The starting design is a 69-residue minibinder directed at the 16S rRNA aminocarboxypropyltransferase of Candidatus Lokiarchaeota. Structures and outcomes here both come from computation, and none has been measured in an experiment.

Target sequence: MAEPGQDPPAEHEATHRVPFPVQLHVLHLDQDDPKKCTSRKLNRFGLVRIHPSLRTVPVHSIKLDPFADAILGPGDRNAMLRSGLTVIDCSWNETTEGMFKRMRLKNGRRLGVDFLAANPINYAIPGKLSSVEALAASLIITGFLGEAEFLLSKFAWGHTFLELNAARIAEIKASFIDKGM

Starting design: MEVDVFFSENVNAYIAEADLDGARVMLFMSKDGEVLAHPVLSEDGRPLSPEELRRLVEEAKRIARERLR

Structure prediction before any mutation:
Amino acid sequence: MAEPGQDPPAEHEATHRVPFPVQLHVLHLDQDDPKKCTSRKLNRFGLVRIHPSLRTVPVHSIKLDPFADAILGPGDRNAMLRSGLTVIDCSWNETTEGMFKRMRLKNGRRLGVDFLAANPINYAIPGKLSSVEALAASLIITGFLGEAEFLLSKFAWGHTFLELNAARIAEIKASFIDKGM
Amino acid sequence: MEVDVFFSENVNAYIAEADLDGARVMLFMSKDGEVLAHPVLSEDGRPLSPEELRRLVEEAKRIARERLR
């Protein structure tokens, strides 16, 4: 019988894989400013998959879509565990907004809670979230607080997101207690 | 320039993607074949000139219409 304690020198940091229970995806449509792209930083840590195209986005993943009719909630937890979570990283202007309003992303959800952004570009602006903040907000809403904290820890301003939204997060945590765990 | 047209189950529509020297554009086709949007993605953040963008969009439309005929 083979011994389970045999960990190859997993090549140290070669993979940087963190066994997240939810597979994270980013549809990256931005044309500007790779220095500000939180999605690329998360990808370098092996924490998200970046998709330059809808061709490879998992069809059954929950899509965070600001124009969806359905609101993301604790009931989406199992679907996220099965099929992953996808956020859209694009410049939200009149053209892109018009596009996504007319297109219905399969399994689309919007945030029902207006989280305040902590990223330097949109500091303290409700709803102007970077990709890492959108992922973190979605994870918090669906009961993955530790995972959200881990993603945010990769950014110097990431802890500030939790501080700015502490009351919102507390309300969300309280709702999980009411639902019996 | 390469243009690729495919059906996306994520949006239940045809999408045209085009690459030009490290820049990328994506066009969403409506049910009646109209182009709904053309986000521009540059691999290194380099903006496209208006003429490059126009050529890319026109070629992507032509190919997409051939696929939909």

The binder lays a four-stranded sheet against the target. On one side, its Phe6 and Ile15 meet target Leu54, Asp4 forms a salt bridge with target Arg55, and Glu17 hydrogen-bonds to target Ser53. On the other, binder Phe28, Ala37 and Pro39 gather around Met99 on a target helix. Each design below is compared with the reference, the best design so far, which is initially the starting design.

The first design changes Ala37 to Glu and Leu41 to Met, both in strand 4. Ala37 rests on target Met99, while Leu41 only grazes target Leu29, Asp30 and Gln31. The pair is predicted to be neutral and is not kept. Glu37 forms a salt bridge with target Arg102, and Met41 finds no stable partner. The new charge pair may simply offset the lost nonpolar contacts, which include that of binder Val11 with target Leu105.

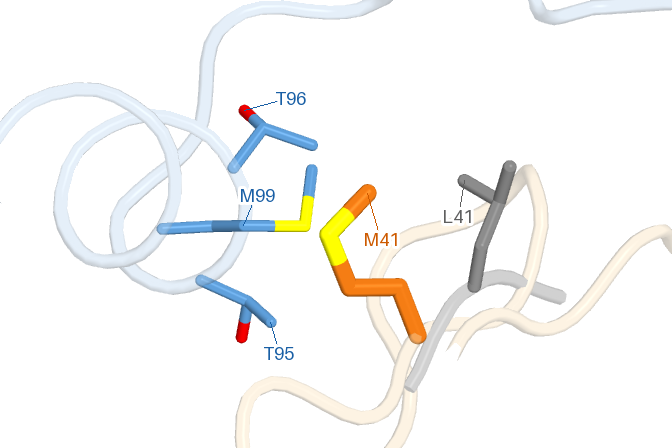
Leu41 to Met near target Thr95, Thr96 and Met99, with the old binder laid onto the new pose, the old side chain gray, the new one orange and target residues blue. Throughout, dashed lines are the polar contacts of just the one model drawn; the text follows the consensus of the predictions, so the two can differ.

The second design changes Phe6 to Trp and Arg24 to Gln. Phe6, in strand 1, lies against target Leu54 and Arg55, and Arg24, in strand 3, brushes target Pro52 and Ser53. It ranks lower than the reference. No reliable pose emerges, so new contacts cannot be read. The larger indole may fit poorly beside target Leu54, though losing the arginine could also matter.

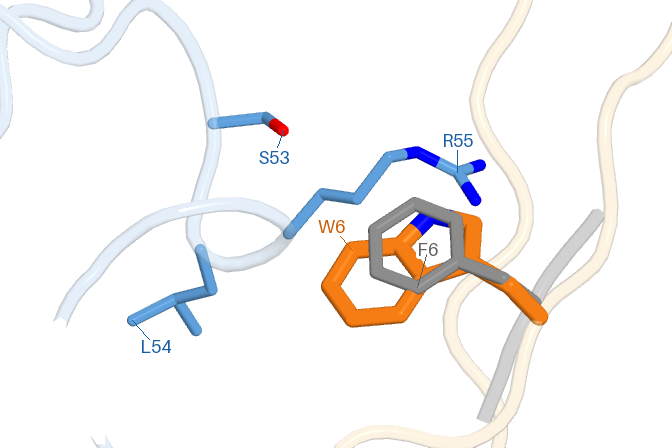
Phe6 to Trp, with target Ser53, Leu54 and Arg55.

The third design changes Glu9 to Leu and Phe28 to Val. Glu9 leans from a loop onto target Val59, and Phe28 reaches from strand 3 to target Met99 and Met103. Predicted binding is far worse, and the binder cannot be placed with confidence. Valine is probably too short to cover the methionines as the ring does, but the loop edit may share the blame.

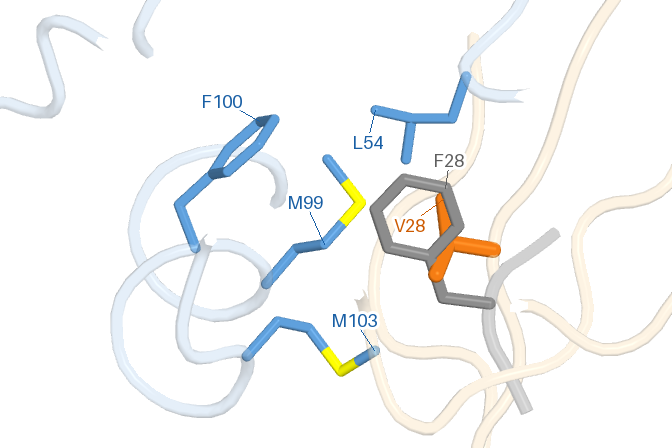
Phe28 to Val, laid onto the earlier pose, with target Leu54, Met99, Phe100 and Met103.

The fourth design changes Ser8 to Arg and Arg24 to Phe. Ser8, in strand 1, is at the fringe of target Leu54, and Arg24 makes slight contact with target Pro52 and Ser53. These edits are predicted to be strongly deleterious. The pose is uncertain, and such light original contacts explain little, although an arginine at position 8 might be unwelcome near target Arg55.

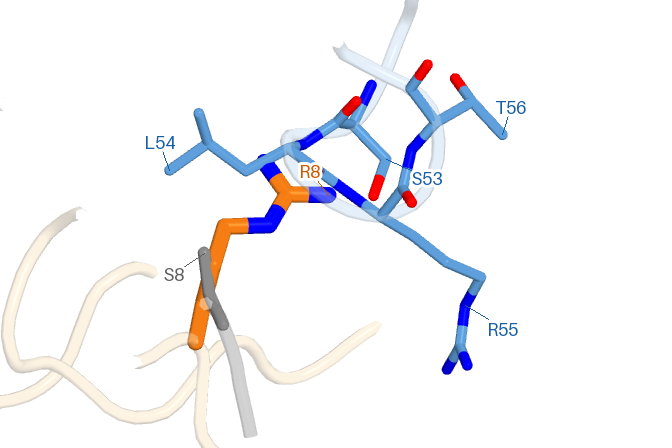
Ser8 to Arg, laid onto the earlier pose, with target Ser53, Leu54, Arg55 and Thr56.

The fifth design changes His38 to Phe and Pro39 to Ala, in strand 4. His38 skims target Thr95, and Pro39 sits on target Met99. It ranks far higher and becomes the reference, carrying both edits forward. The pose shifts: Ala39 nestles against target Thr95, Thr96 and Met99, while Phe38 touches only lightly. The backbone of binder Val40 now hydrogen-bonds to target Asn93 and Thr95, and Arg24 bonds to the backbone of target Pro52. Removing the proline ring plausibly lets the strand settle closer, though the two edits are not tested separately.

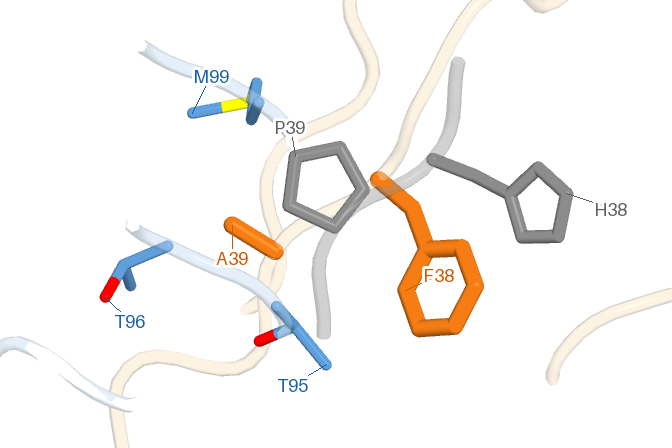
Pro39 to Ala and His38 to Phe, with target Thr95, Thr96 and Met99 and the old binder laid onto the new pose.

The sixth design changes Phe6 to Tyr and Ser8 to Pro. Phe6 contacts target Leu54 and Arg55, and Ser8 just reaches Leu54. The ranking is essentially unchanged, so the reference stays. Tyr6 keeps the ring contacts and hydrogen-bonds to the backbone of target Leu54, as does binder Asn10, while Pro8 presses on that leucine. Binder Ile15 and Glu17 lose their holds on target Leu54 and Ser53, so gains and losses may cancel.

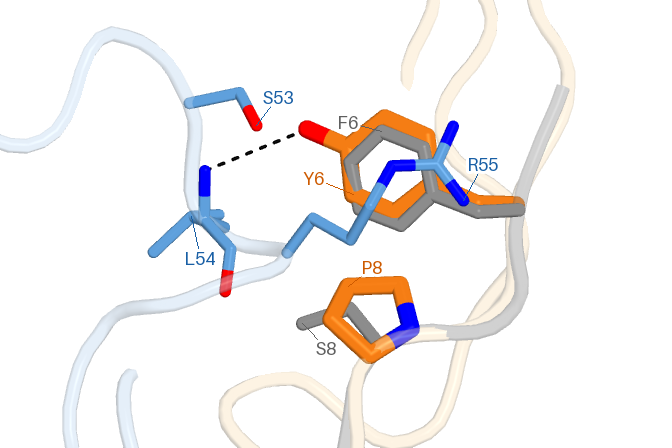
Phe6 to Tyr and Ser8 to Pro, with target Ser53, Leu54 and Arg55.

The seventh design changes Ser8 to Val and Phe28 to Glu. Ser8 lightly touches target Leu54, and Phe28 now spans target Met99, Arg102 and Met103. It is predicted to bind far worse, and no dependable pose is found. A carboxylate is a poor partner for methionines, even with an arginine nearby. As with valine at position 28, losing the ring is the likely cause, though the second edit clouds this.

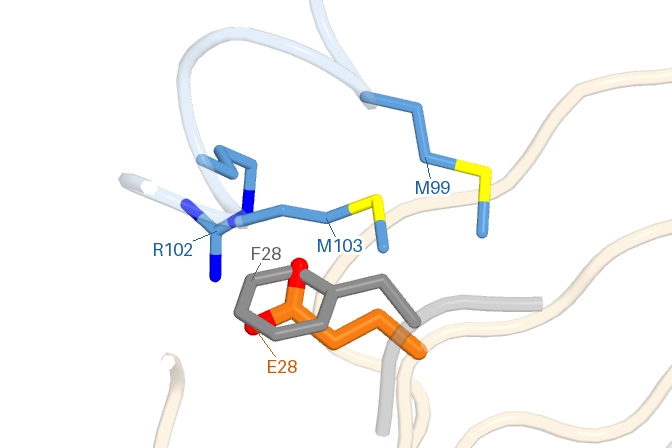
Phe28 to Glu, with target Met99, Arg102 and Met103.

The eighth design changes Glu43 to Gln and Leu53 to Ile. Glu43, in a loop, lies against the like-charged target Asp32, while Leu53, in the binder's helix, has no consistent target contact. The edits are predicted to be beneficial, and both pass into the new reference. Gln43 rests on target Gln31 and hydrogen-bonds to the backbone of target Leu29 and Gln31, whereas Ile53 stays off the interface. Binder Glu17 also gains a bond to the backbone of target Leu54, and Leu41 meets target Thr96. Relief of charge repulsion seems the likeliest reason.

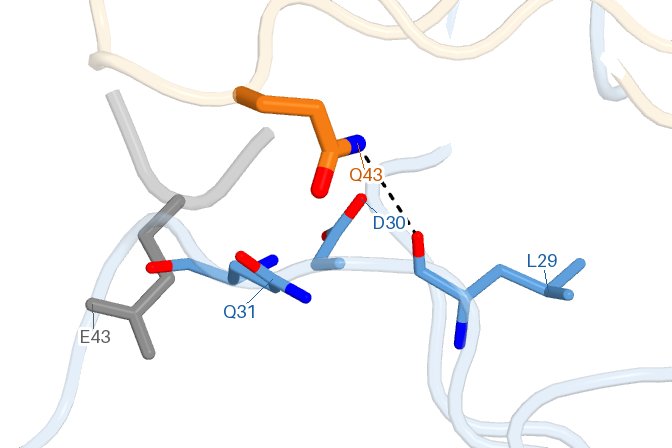
Glu43 to Gln, with target Leu29, Asp30 and Gln31 and the old binder laid onto the new pose.

The ninth design changes Leu36 to Val and Ala39 to Asn. The backbone of Leu36 hydrogen-bonds to target Arg102, and Ala39 fits among target Thr95, Thr96 and Met99. It ranks far lower. Val36 touches the arginine without that bond, Asn39 retains only Met99, and binder Val40 loses its backbone bond to target Asn93. A larger, polar residue at position 39 may push the strand away.

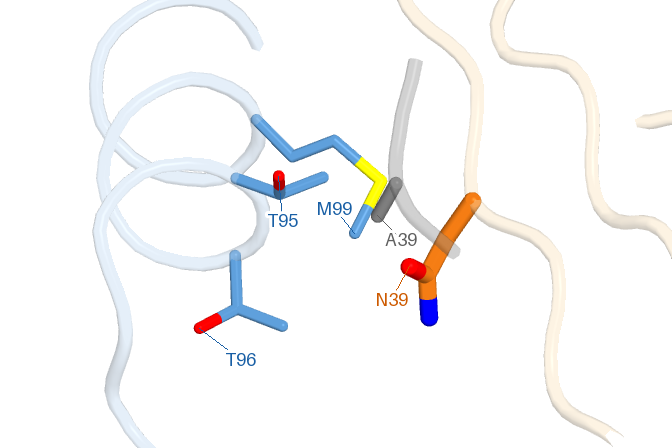
Ala39 to Asn, with target Thr95, Thr96 and Met99.

The tenth design changes Asp4 to Ser and Glu17 to Ile. Asp4 pairs with target Arg55, and Glu17, in strand 2, hydrogen-bonds to target Ser53 and the backbone of Leu54. The effect is predicted to be strongly deleterious, leaving the binder's placement unresolved. Serine lacks the charge for a salt bridge and an isoleucine side chain cannot hydrogen-bond, so either loss could unseat this edge.

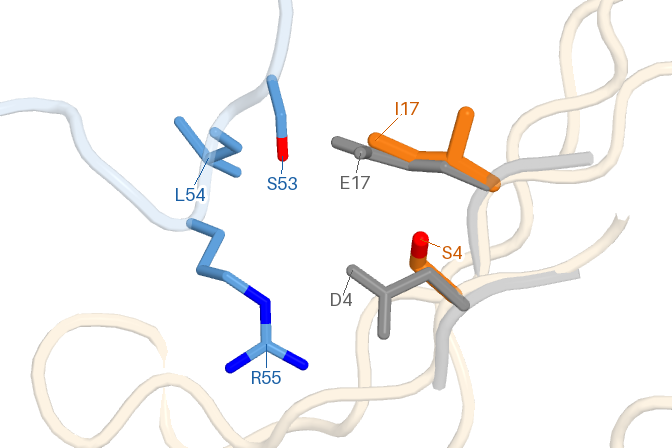
Glu17 to Ile and Asp4 to Ser, laid onto the earlier pose, with target Ser53, Leu54 and Arg55.

The eleventh design changes Ala39 to Val and Val40 to Tyr. Ala39 contacts target Thr95, Thr96 and Met99, and the backbone of Val40 bonds to target Asn93 and Thr95. This pair ranks far below the reference. Val39 keeps the same neighbors, but Tyr40 merely grazes Thr95 and the backbone bonds disappear. Extra bulk at either position probably prevents the close approach those bonds need.

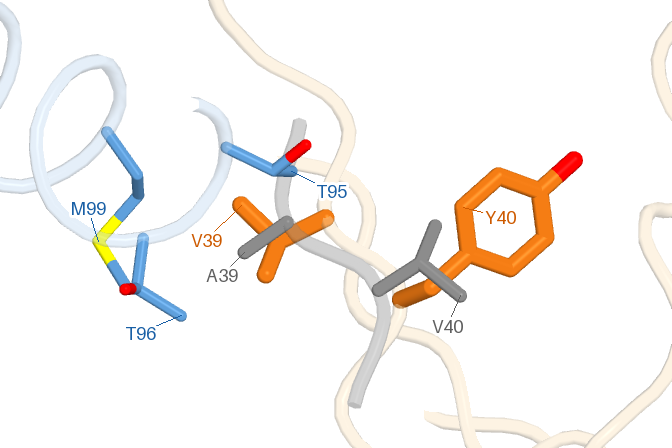
Ala39 to Val and Val40 to Tyr, with target Thr95, Thr96 and Met99.

The twelfth design changes Asn10 to Phe and Val40 to Asn. Asn10, in a loop, touches target Leu54 and hydrogen-bonds to target Lys63 and the backbones of Val57 and Lys106, while Val40 bonds to target Asn93 and Thr95. The result is predicted to bind far worse. Asn40 preserves its backbone bonds, but Phe10 loses the asparagine's bonds and lies against target Val59, Leu105 and Lys106. Binder Glu9 and Val11 lose contacts too, suggesting that the ring displaces the loop.

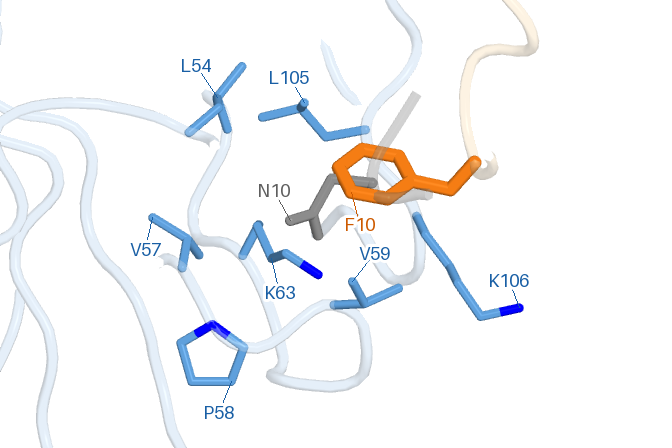
Asn10 to Phe, with target Leu54, Val57, Pro58, Val59, Lys63, Leu105 and Lys106.

The thirteenth design changes Leu27 to Ala and Phe38 to Leu. Leu27, in strand 3, makes no lasting target contact, and Phe38 rests on target Thr95. It ranks lower. Ala27 and Leu38 touch the target helix only faintly, and binder Ala37 and Glu17 lose contacts. The smaller side chains may support the sheet less well, or the ring's contact may itself be missed.

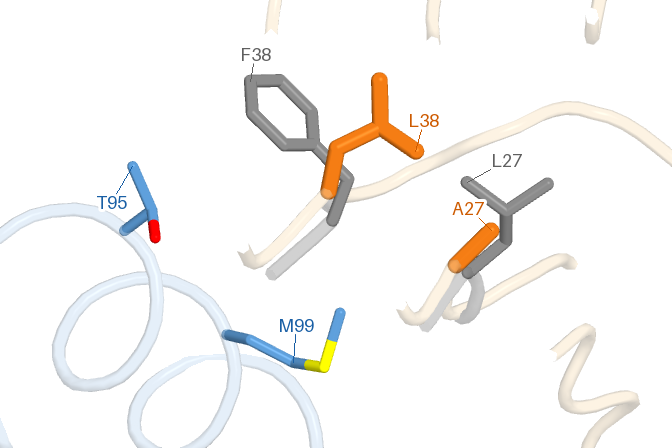
Phe38 to Leu and Leu27 to Ala, with target Thr95 and Met99.

The fourteenth design changes Arg24 to Gln and Leu41 to Glu. Arg24 bonds to the backbone of target Pro52, and Leu41 sits among target Leu29, Ser91 and Thr96. Predicted binding is much worse. Gln24 loses the bond, Glu41 trades its packing for a hydrogen bond to Ser91, and binder Gln43 lets go of the target backbone. An acid may be ill suited beside target Leu29 and Asp30, though the arginine's loss could count as well.

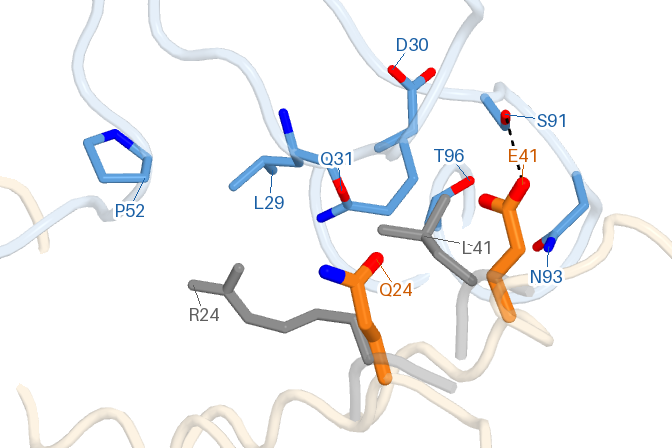
Leu41 to Glu and Arg24 to Gln, with target Leu29, Asp30, Gln31, Pro52, Ser91, Asn93 and Thr96.

The fifteenth design changes Leu41 to Ile and Pro50 to Lys. Leu41 contacts target Leu29, Ser91 and Thr96, while Pro50, in the binder's helix, has no regular partner on the target. It ranks level with the reference and is not kept. Ile41 still meets Leu29 and Thr96, and Lys50 stays clear. Nonpolar character seems to matter more than exact shape at position 41.

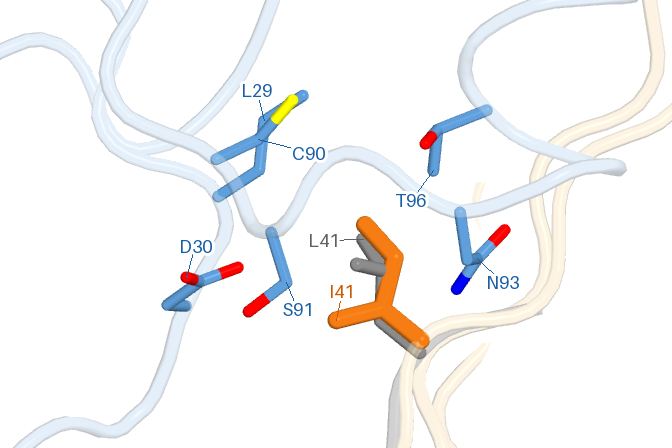
Leu41 to Ile, with target Leu29, Asp30, Cys90, Ser91, Asn93 and Thr96.

The sixteenth design changes Asn10 to Leu and Gln43 to Ala. Asn10 bonds to target Val57, Lys63 and Lys106, and Gln43 to the backbone of target Leu29 and Gln31. Together they are predicted to be neutral, and the reference stands. Leu10 keeps the backbone bond to Lys106 and fits against target Leu54, Val57, Val59 and Lys63, so packing may replace side-chain bonds if the size is similar. Ala43 hardly reaches the target, suggesting that being rid of the acid matters more than glutamine's bonds.

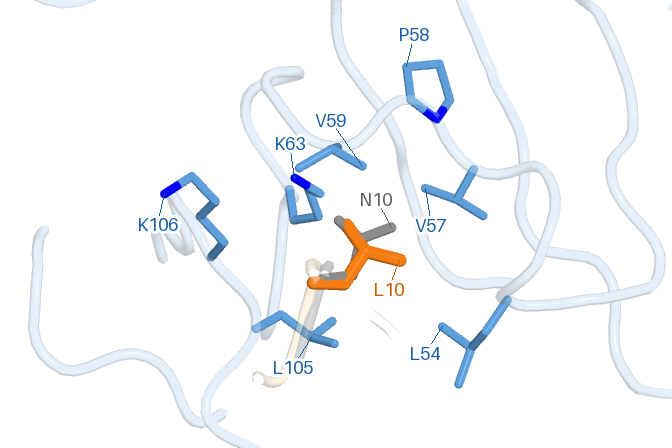
Asn10 to Leu, with target Leu54, Val57, Pro58, Val59, Lys63, Leu105 and Lys106.

The seventeenth design changes Ser8 to Ala and Glu17 to Pro. Ser8 brushes target Leu54, and Glu17 bonds to target Ser53 and the Leu54 backbone. It ranks far lower and yields no trustworthy pose. Proline, like isoleucine, cannot make the glutamate's bonds, and it may also distort strand 2, making it the likelier culprit.

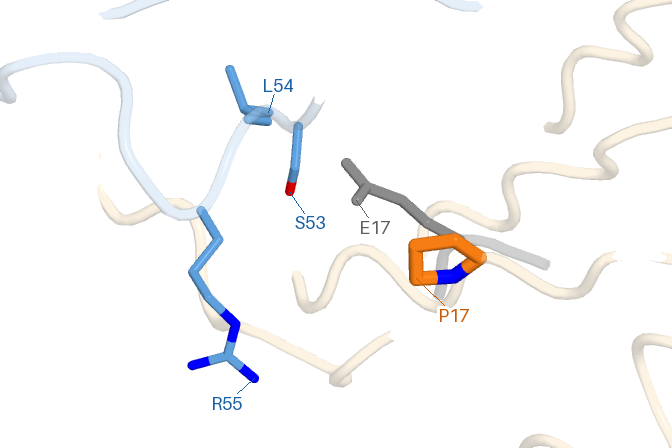
Glu17 to Pro, laid onto the earlier pose, with target Ser53, Leu54 and Arg55.

The best design overall is the eighth, which carries His38 to Phe, Pro39 to Ala, Glu43 to Gln and Leu53 to Ile. It ranks far higher than the start, and its interface is predicted with confidence.

Final design: MEVDVFFSENVNAYIAEADLDGARVMLFMSKDGEVLAFAVLSQDGRPLSPEEIRRLVEEAKRIARERLR

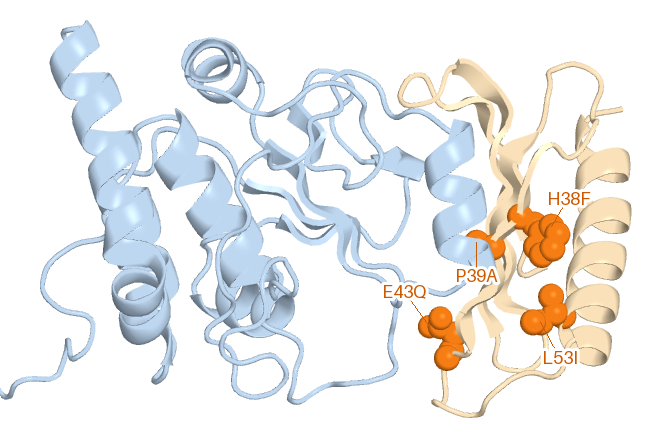
The whole final complex, with the target pale blue, the binder pale orange and side chains that differ from the start as orange spheres.

Because every design pairs two edits, the preferences at single positions are inferences. The predictions favor a binder whose strand 4 lies close to the target, with a small alanine at position 39, phenylalanine at 38, and the backbone of 40 bonded to target Asn93 and Thr95. They favor Phe28 over target Met99 and Met103, leucine or isoleucine at 41, and an uncharged residue at 43 near target Asp32. Around target Pro52 to Arg55, they favor keeping binder Asp4, Glu17 and Arg24, with phenylalanine or tyrosine at 6. Binder position 10 accepts asparagine or leucine, with its backbone bonded to target Lys106.

The predictions argue against proline or added bulk at binder position 39, tyrosine at 40, acids at 28, 41 or 43, phenylalanine at 10 and tryptophan at 6. They also disfavor giving up the ring at 28 or the hydrogen-bonding side chain at 17.